A tyrosine on one of the target's helices stands at the heart of this binding site, offering an aromatic ring to pack against and a hydroxyl for hydrogen bonds. The target is a resolvase/invertase-type recombinase catalytic domain-containing protein, and the binder is a 115-residue nanobody.

Target sequence: MTDILGYARVSTQQQDLDSQRHRLTKAGAIRIFEDVISGKIFDRPGLEELIAYARPNDLLCVVRLDRLGRSLKELLETVEYLKECKIGLMSLEEKIDTSSAAGELVFHAYRQHSCEKVL

Starting binder: QVQLQESGGGLVQAGGSLRLSCAVSGISAITNKMYWYRQAPGKQRELVAIIRVLKRIEYADSAKGRFTISRDNTKNTVYLQMDNLKPEDTAVYYCNAQKGKDSYWGQGTQVTVSS

Predicted structure:
Amino acid sequence: MTDILGYARVSTQQQDLDSQRHRLTKAGAIRIFEDVISGKIFDRPGLEELIAYARPNDLLCVVRLDRLGRSLKELLETVEYLKECKIGLMSLEEKIDTSSAAGELVFHAYRQHSCEKVL
Amino acid sequence: QVQLQESGGGLVQAGGSLRLSCAVSGISAITNKMYWYRQAPGKQRELVAIIRVLKRIEYADSAKGRFTISRDNTKNTVYLQMDNLKPEDTAVYYCNAQKGKDSYWGQGTQVTVSS
């Protein structure tokens, strides 16, 4: 059985967090884990709790991929870790869903395009 | 049922190396915070190393540069590689897992470093 777990992250505004909660719930998230940016690069207790809660084949859902990292490097490191934990990735705005082979191909294309822009 | 079992301790000469293992069952070592602690005779238990989710690693000052924490997800096992050991490292080493409010401890493994 696959559950959708929502992840929300904001820096300053409660309204933005409420908006993310609504969108994630509408997308099917059964639980939403949250972080507020604290200024520490690596302190994401909400994401850590999500990973500890998840079971293999659960999906982490974000409204946008930039919720998972402030840089391309941080995003890719986070996604690789989720894959090692057997947690899939779903992004509403980028329309990514790695639970299918088609979705995996879309994510690989996004990853490859993003690396080319950095180089 | 969560169980942690340490192994790999023993007697080693100063400057030597040991690798401690913590076999974990009942929870996943890759999805939870995992810790190594040690307790020397007559002293309080002290933190040695942490491996957090998302590969975040922290060391106590006494361990930096000499000890390396790692894990093997396929074996659900956490390791502490201890290099350049000193007599001051003599202690019982404990593996610890935190899951929410719950804290789980192993039985410990003795490390003795002779001068």

All structures are computed rather than measured, as is every verdict on whether a mutation helps, harms or preserves binding. Numbering is sequential along each chain, with no antibody scheme.

That tyrosine, target Y81, initially meets binder I30 in CDR1, V53, L54 and K55 in CDR2, and framework R71. Each step mutates the reference, meaning the best design so far, and is compared with it.

## Step 1: I30V/K99L

With I30V/K99L, the binder is predicted to hold the target far less firmly. Binder I30 normally rests against target Y81, E84 and C85, while K99 in CDR3 hydrogen-bonds to the backbone of target A52. The variant has no reliable pose, so its contacts cannot explain the loss.

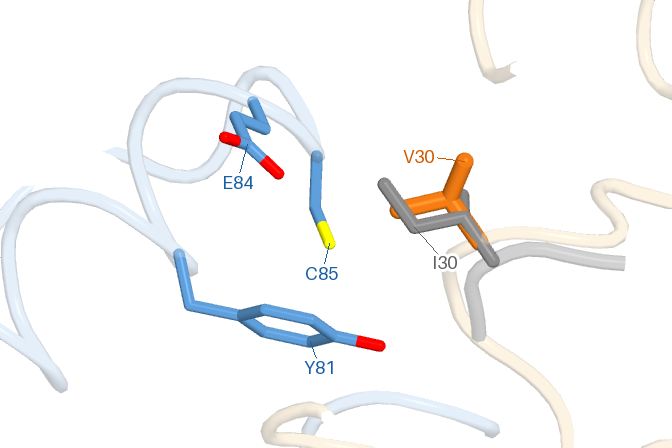
I30V, with the old side chain gray, the new one orange, and target Y81, E84 and C85 blue. Dashes in these pictures mark polar contacts in a single prediction; the text follows the consensus of the predictions, so the two can differ.

## Step 2: I30V/V53L

The computed outcome for I30V/V53L is a loss. It shortens binder I30 and enlarges V53, which lies against target E48, I51 and Y81. The variant's placement is uncertain, and neither mutation can be singled out.

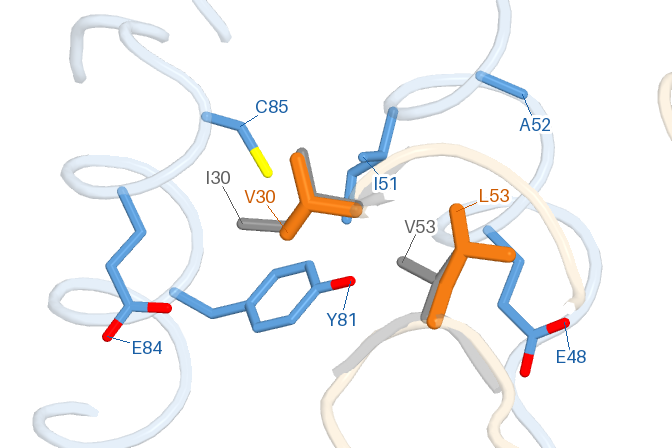
V53L and I30V beside target E48, I51, Y81 and C85.

## Step 3: R52K/G100L

Swapping in R52K/G100L is expected to make a stronger binder. Position 52 in CDR2 stays positive and peripheral. In CDR3, leucine brushes target E49, A52 and Y53, where glycine has no lasting contact. The added nonpolar surface may help, although these faint contacts explain little. Both mutations enter the reference.

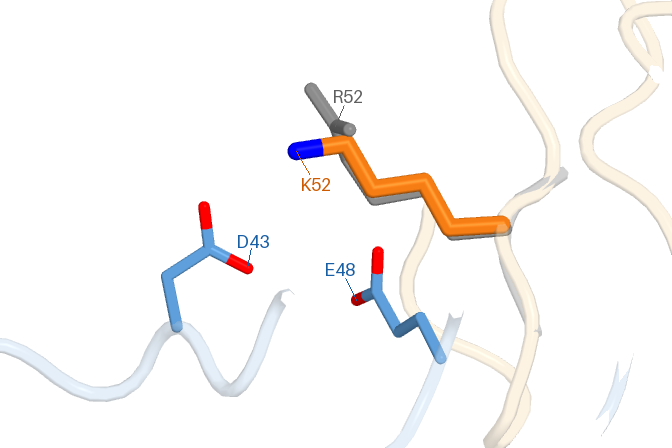
R52K beside target D43 and E48.

## Step 4: V53P/K55N

Predicted binding improves after V53P/K55N. Binder P53 still meets target E48 and I51 but leaves Y81, which N55 touches as lysine does. Binder L54 loses target T78. With no contact added, one possible explanation is that proline stiffens CDR2 in a useful shape. Both mutations are carried forward.

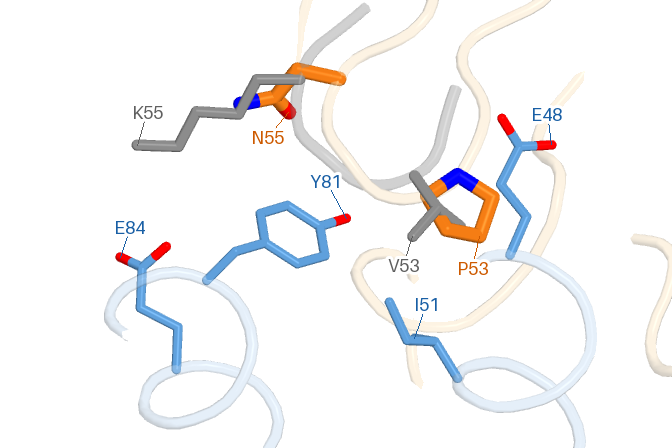
V53P and K55N beside target E48, I51 and Y81.

## Step 5: I30V

All told, the I30V variant is modelled as binding far more weakly. Valine retains the backbone hydrogen bond and packing with target Y81 but loses E84 and C85, and binder L100 slips off target A52. Isoleucine's one extra carbon apparently provides important reach, so I30 stays.

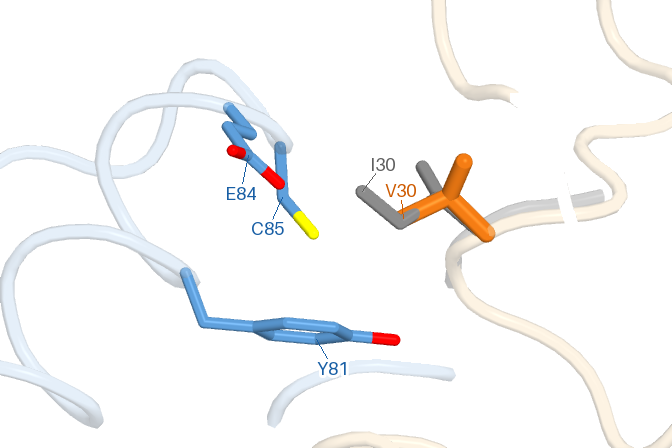
I30V beside target Y81, E84 and C85.

## Step 6: I30N/L100I

The bottom line on I30N/L100I is poorer predicted binding. Polar N30 keeps the backbone bond to target Y81 but packs only against C85, while binder I100 loses leucine's contact with target A52. Polarity at one position and altered branching at the other could both contribute.

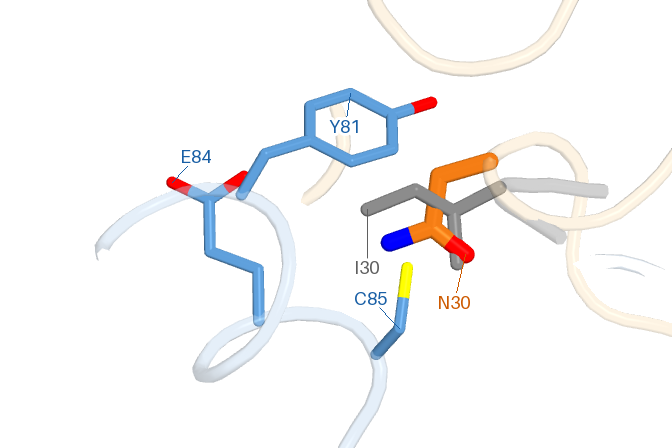
I30N beside target Y81, E84 and C85.

## Step 7: L54Y/R56K

With L54Y/R56K, the modelled hold on the target is much weaker. In the reference, binder L54 nestles among target L47, I51 and Y81, and binder R56 forms a salt bridge with target D43. Tyrosine may be too bulky or lysine too short, but no dependable pose emerges to test either idea.

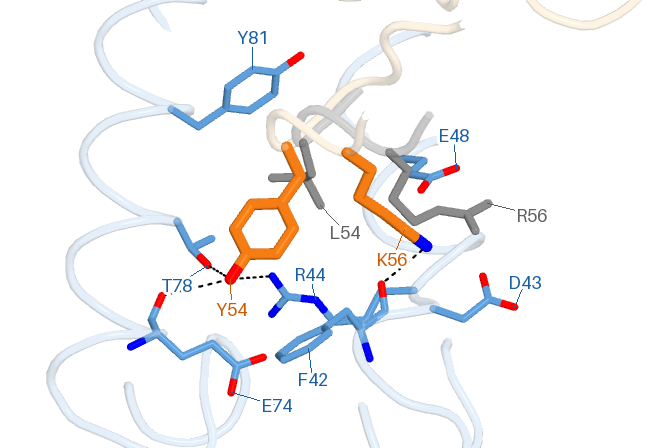
L54Y and R56K beside target D43, E48, T78 and Y81.

## Step 8: N32M/N55V

Against the reference, N32M/N55V is a predicted loss. Binder N32 in CDR1 grazes target A52, whereas methionine finds no stable partner. Position 55 meets target Y81 either way. These small differences leave the loss unexplained.

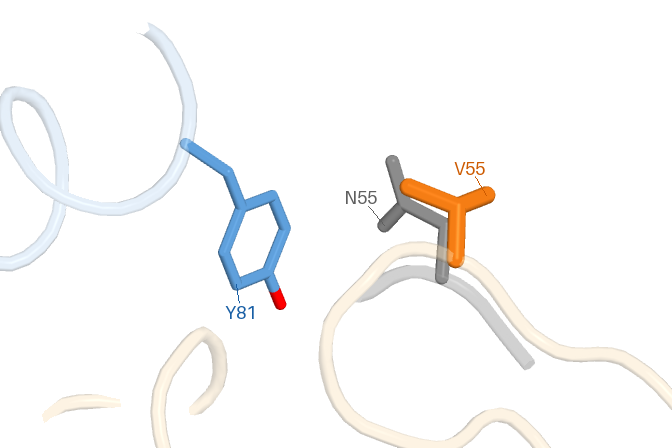
N55V beside target Y81.

## Step 9: T31Q

Swapping in T31Q is predicted to strengthen binding. Glutamine preserves threonine's packing against target I51 and C85 and adds hydrogen bonds to the backbone of target I51 and A54. Its longer, amide-tipped side chain probably reaches backbone groups left available where the helix ends. Although binder I30 and N55 lose packing with target Y81, Q31 joins the reference.

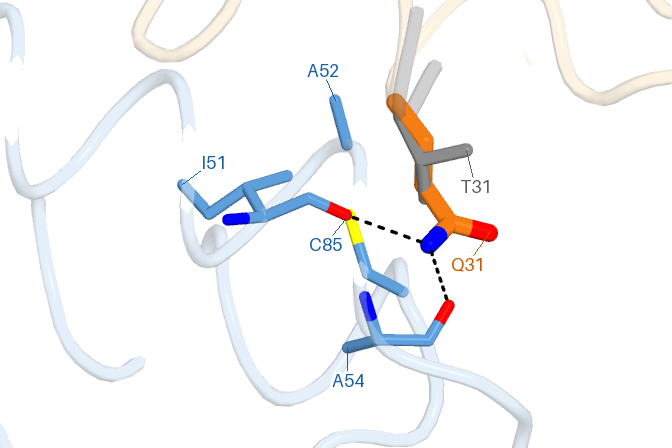
T31Q beside target I51, A52, A54 and C85.

## Step 10: K101G

Computed binding remains comparable after K101G. Neither residue at this CDR3 position makes lasting contact with the target, which likely makes the side chain dispensable. The reference keeps K101.

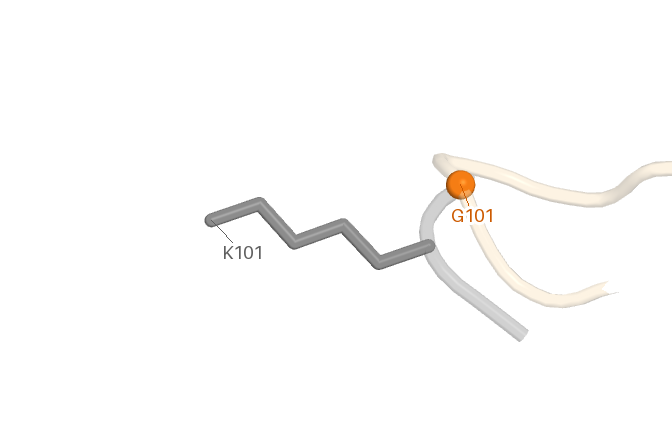
K101G, with no target residue close enough to draw.

## Step 11: P53G/L100M

Overall, the P53G/L100M variant is expected to bind more weakly. Glycine gives up proline's packing against target E48 and I51, and methionine only skims target A52, where leucine covers A52 and Y53. Binder I30 and N55 regain target Y81, but binder K52 loses target E48. A looser CDR2 may add to the cost.

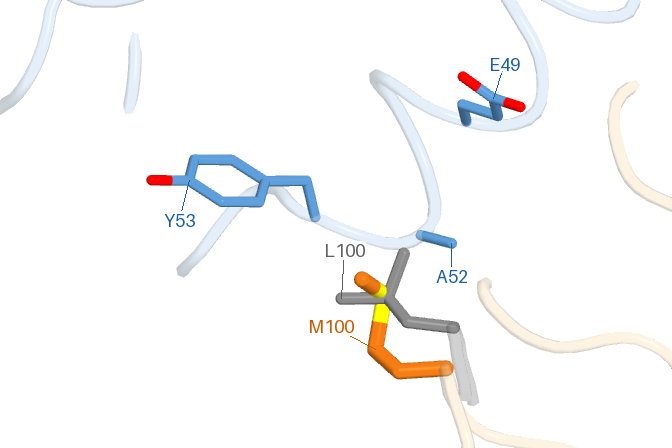
L100M beside target E49, A52 and Y53.

## Step 12: K52Q

The verdict on K52Q is poorer predicted binding. Binder K52 lies against target E48, which neutral glutamine merely brushes, and binder L100 loses target A52. A positive charge plausibly suits this acidic neighbour even without a salt bridge.

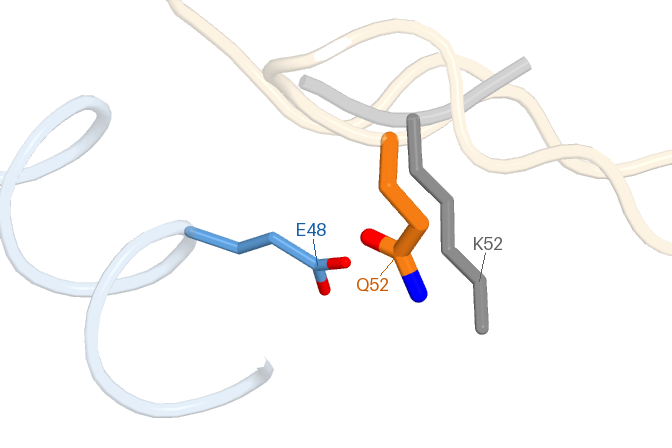
K52Q beside target E48.

## Step 13: L54N/N55S

With L54N/N55S, the binder is expected to grip far less firmly. No trustworthy pose results. Since binder N55 hardly meets target Y81, the likelier cause is a polar amide replacing leucine beside target L47 and I51, though the mutations are not separated.

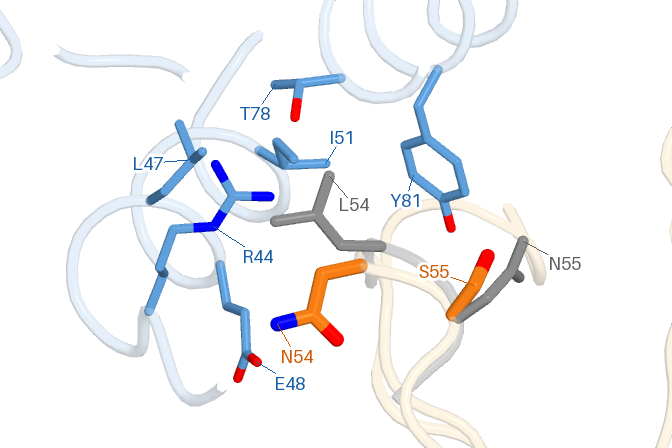
L54N and N55S, laid onto the earlier design's pose, beside target L47, I51 and Y81.

## Step 14: Q31D/N55L

The computed outcome for Q31D/N55L is a large loss. Aspartate is shorter than glutamine and cannot donate side-chain hydrogen bonds to the backbone of target I51 and A54, while leucine puts a nonpolar group near target Y81. The variant cannot be placed reliably, so any cause is conjecture.

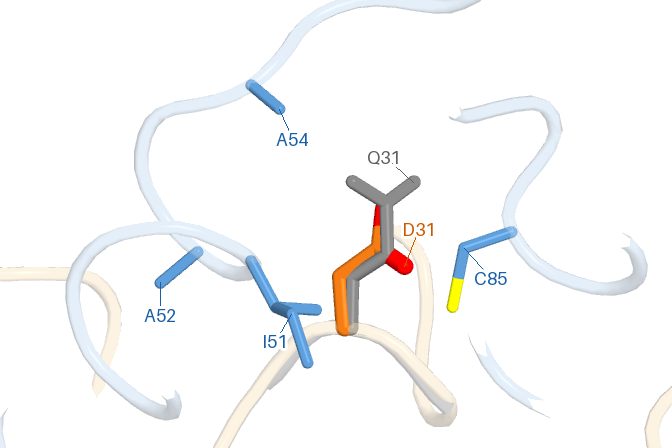
Q31D beside target I51, A52, A54 and C85.

## Step 15: I30K/K99I

Swapping in I30K/K99I leaves a weaker predicted binder. K30 keeps isoleucine's contacts, adding packing with target Y81 and a salt bridge to E84. However, binder I99 loses the hydrogen bond to target A52, and binder L100 leaves target A52 and Y53. The CDR3 losses seem to outweigh the new charge pair.

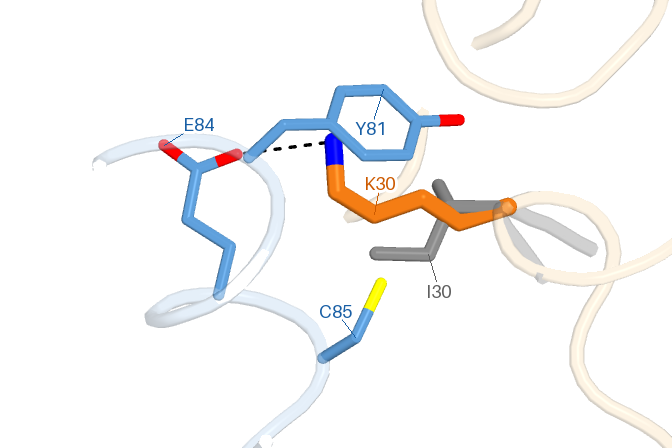
I30K beside target Y81, E84 and C85.

## Step 16: L54P/R56G

Modelled binding deteriorates sharply after L54P/R56G. Proline still packs into the hydrophobic patch but has no backbone NH, and the hydrogen bonds from binder positions 54 and 71 to target Y81 disappear. Glycine removes R56's salt bridges to target D43 and E48. Binder K52 takes over both, apparently without making up the difference.

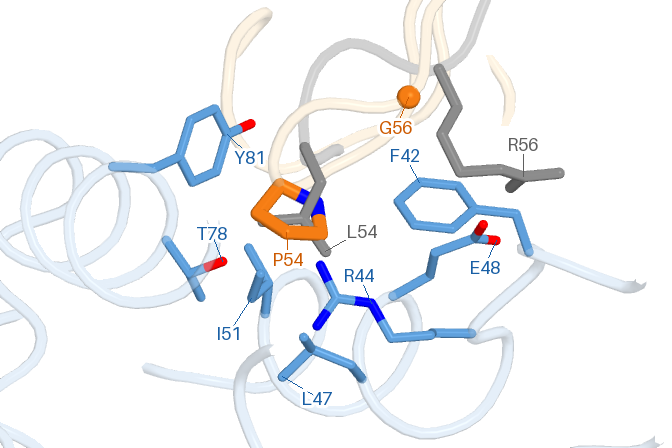
L54P and R56G beside target L47, E48, I51 and Y81.

## Step 17: P53I/N55F

All told, the P53I/N55F variant is predicted to bind far more weakly. Isoleucine adds contact with target Y81, phenylalanine meets target E80 and Y81, and binder K33 pairs with target E48. Binder K52 and L100 lose target E48 and Y53, respectively. This exchange does not explain so large a drop, though losing proline's rigidity may matter.

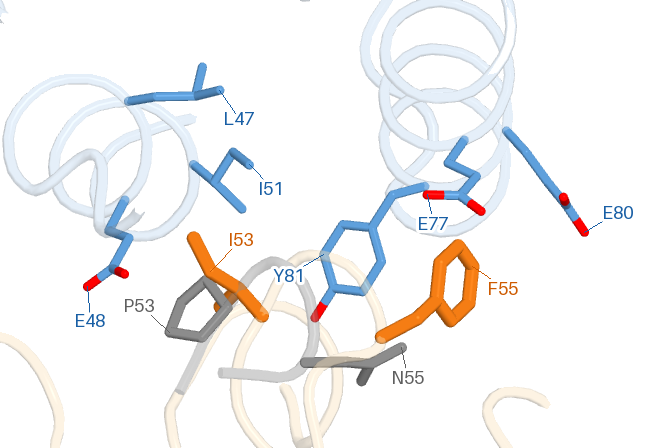
P53I and N55F beside target E48, I51, E80 and Y81.

## Step 18: L54A/K99R

The bottom line on L54A/K99R is much poorer computed binding. Alanine keeps the backbone bond to target Y81 but loses leucine's packing with target L47, I51 and Y81. Arginine retains the charge yet misses lysine's hydrogen bond to target A52. New contacts elsewhere, including binder R56 against target F42, apparently cannot compensate.

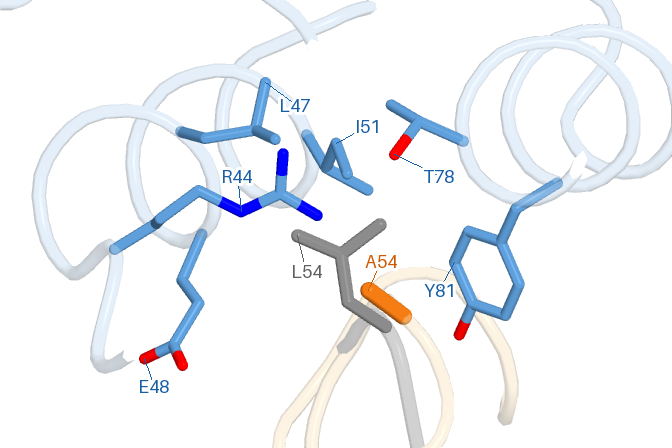
L54A beside target L47, I51, T78 and Y81.

## What the predictions favor

The best design combines T31Q/R52K/V53P/K55N/G100L, from steps 3, 4 and 9. It is predicted to bind far better than the start, with a confidently modelled interface.

Final binder: QVQLQESGGGLVQAGGSLRLSCAVSGISAIQNKMYWYRQAPGKQRELVAIIKPLNRIEYADSAKGRFTISRDNTKNTVYLQMDNLKPEDTAVYYCNAQKLKDSYWGQGTQVTVSS

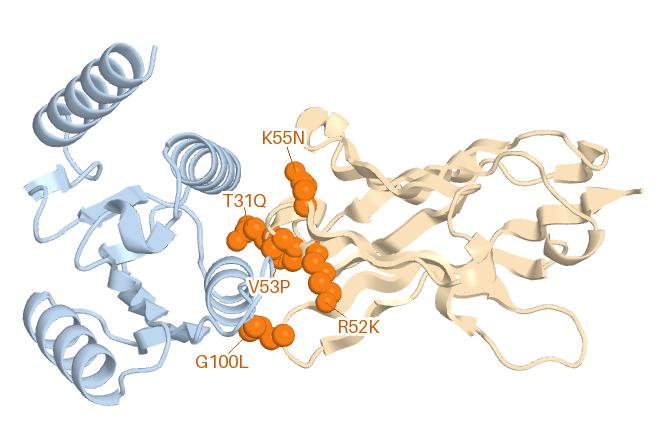
The final complex, with the target pale blue, the binder pale orange, and side chains that differ from the start as orange spheres.

The predictions favor a closely fitted nonpolar core: binder L54 against target L47, I51 and Y81, binder P53 against target E48 and I51, and binder I30 reaching target E84 and C85. Hydrogen bonds surround it, linking binder R71 and the backbone at positions 30 and 54 to target Y81, and binder Q31 and K99 to the target's backbone. At the edges, the models favor positive K52 and R56 facing the acidic patch of target D43 and E48, and leucine at binder position 100 over target A52 and Y53.

They disfavor shortening binder I30 or neutralizing K52. Replacing binder Q31, P53, L54, N55, R56, K99 or L100 also fares poorly, although that evidence comes only from paired mutations. Extra bulk or a new salt bridge brings no predicted gain in variants that give up these established contacts.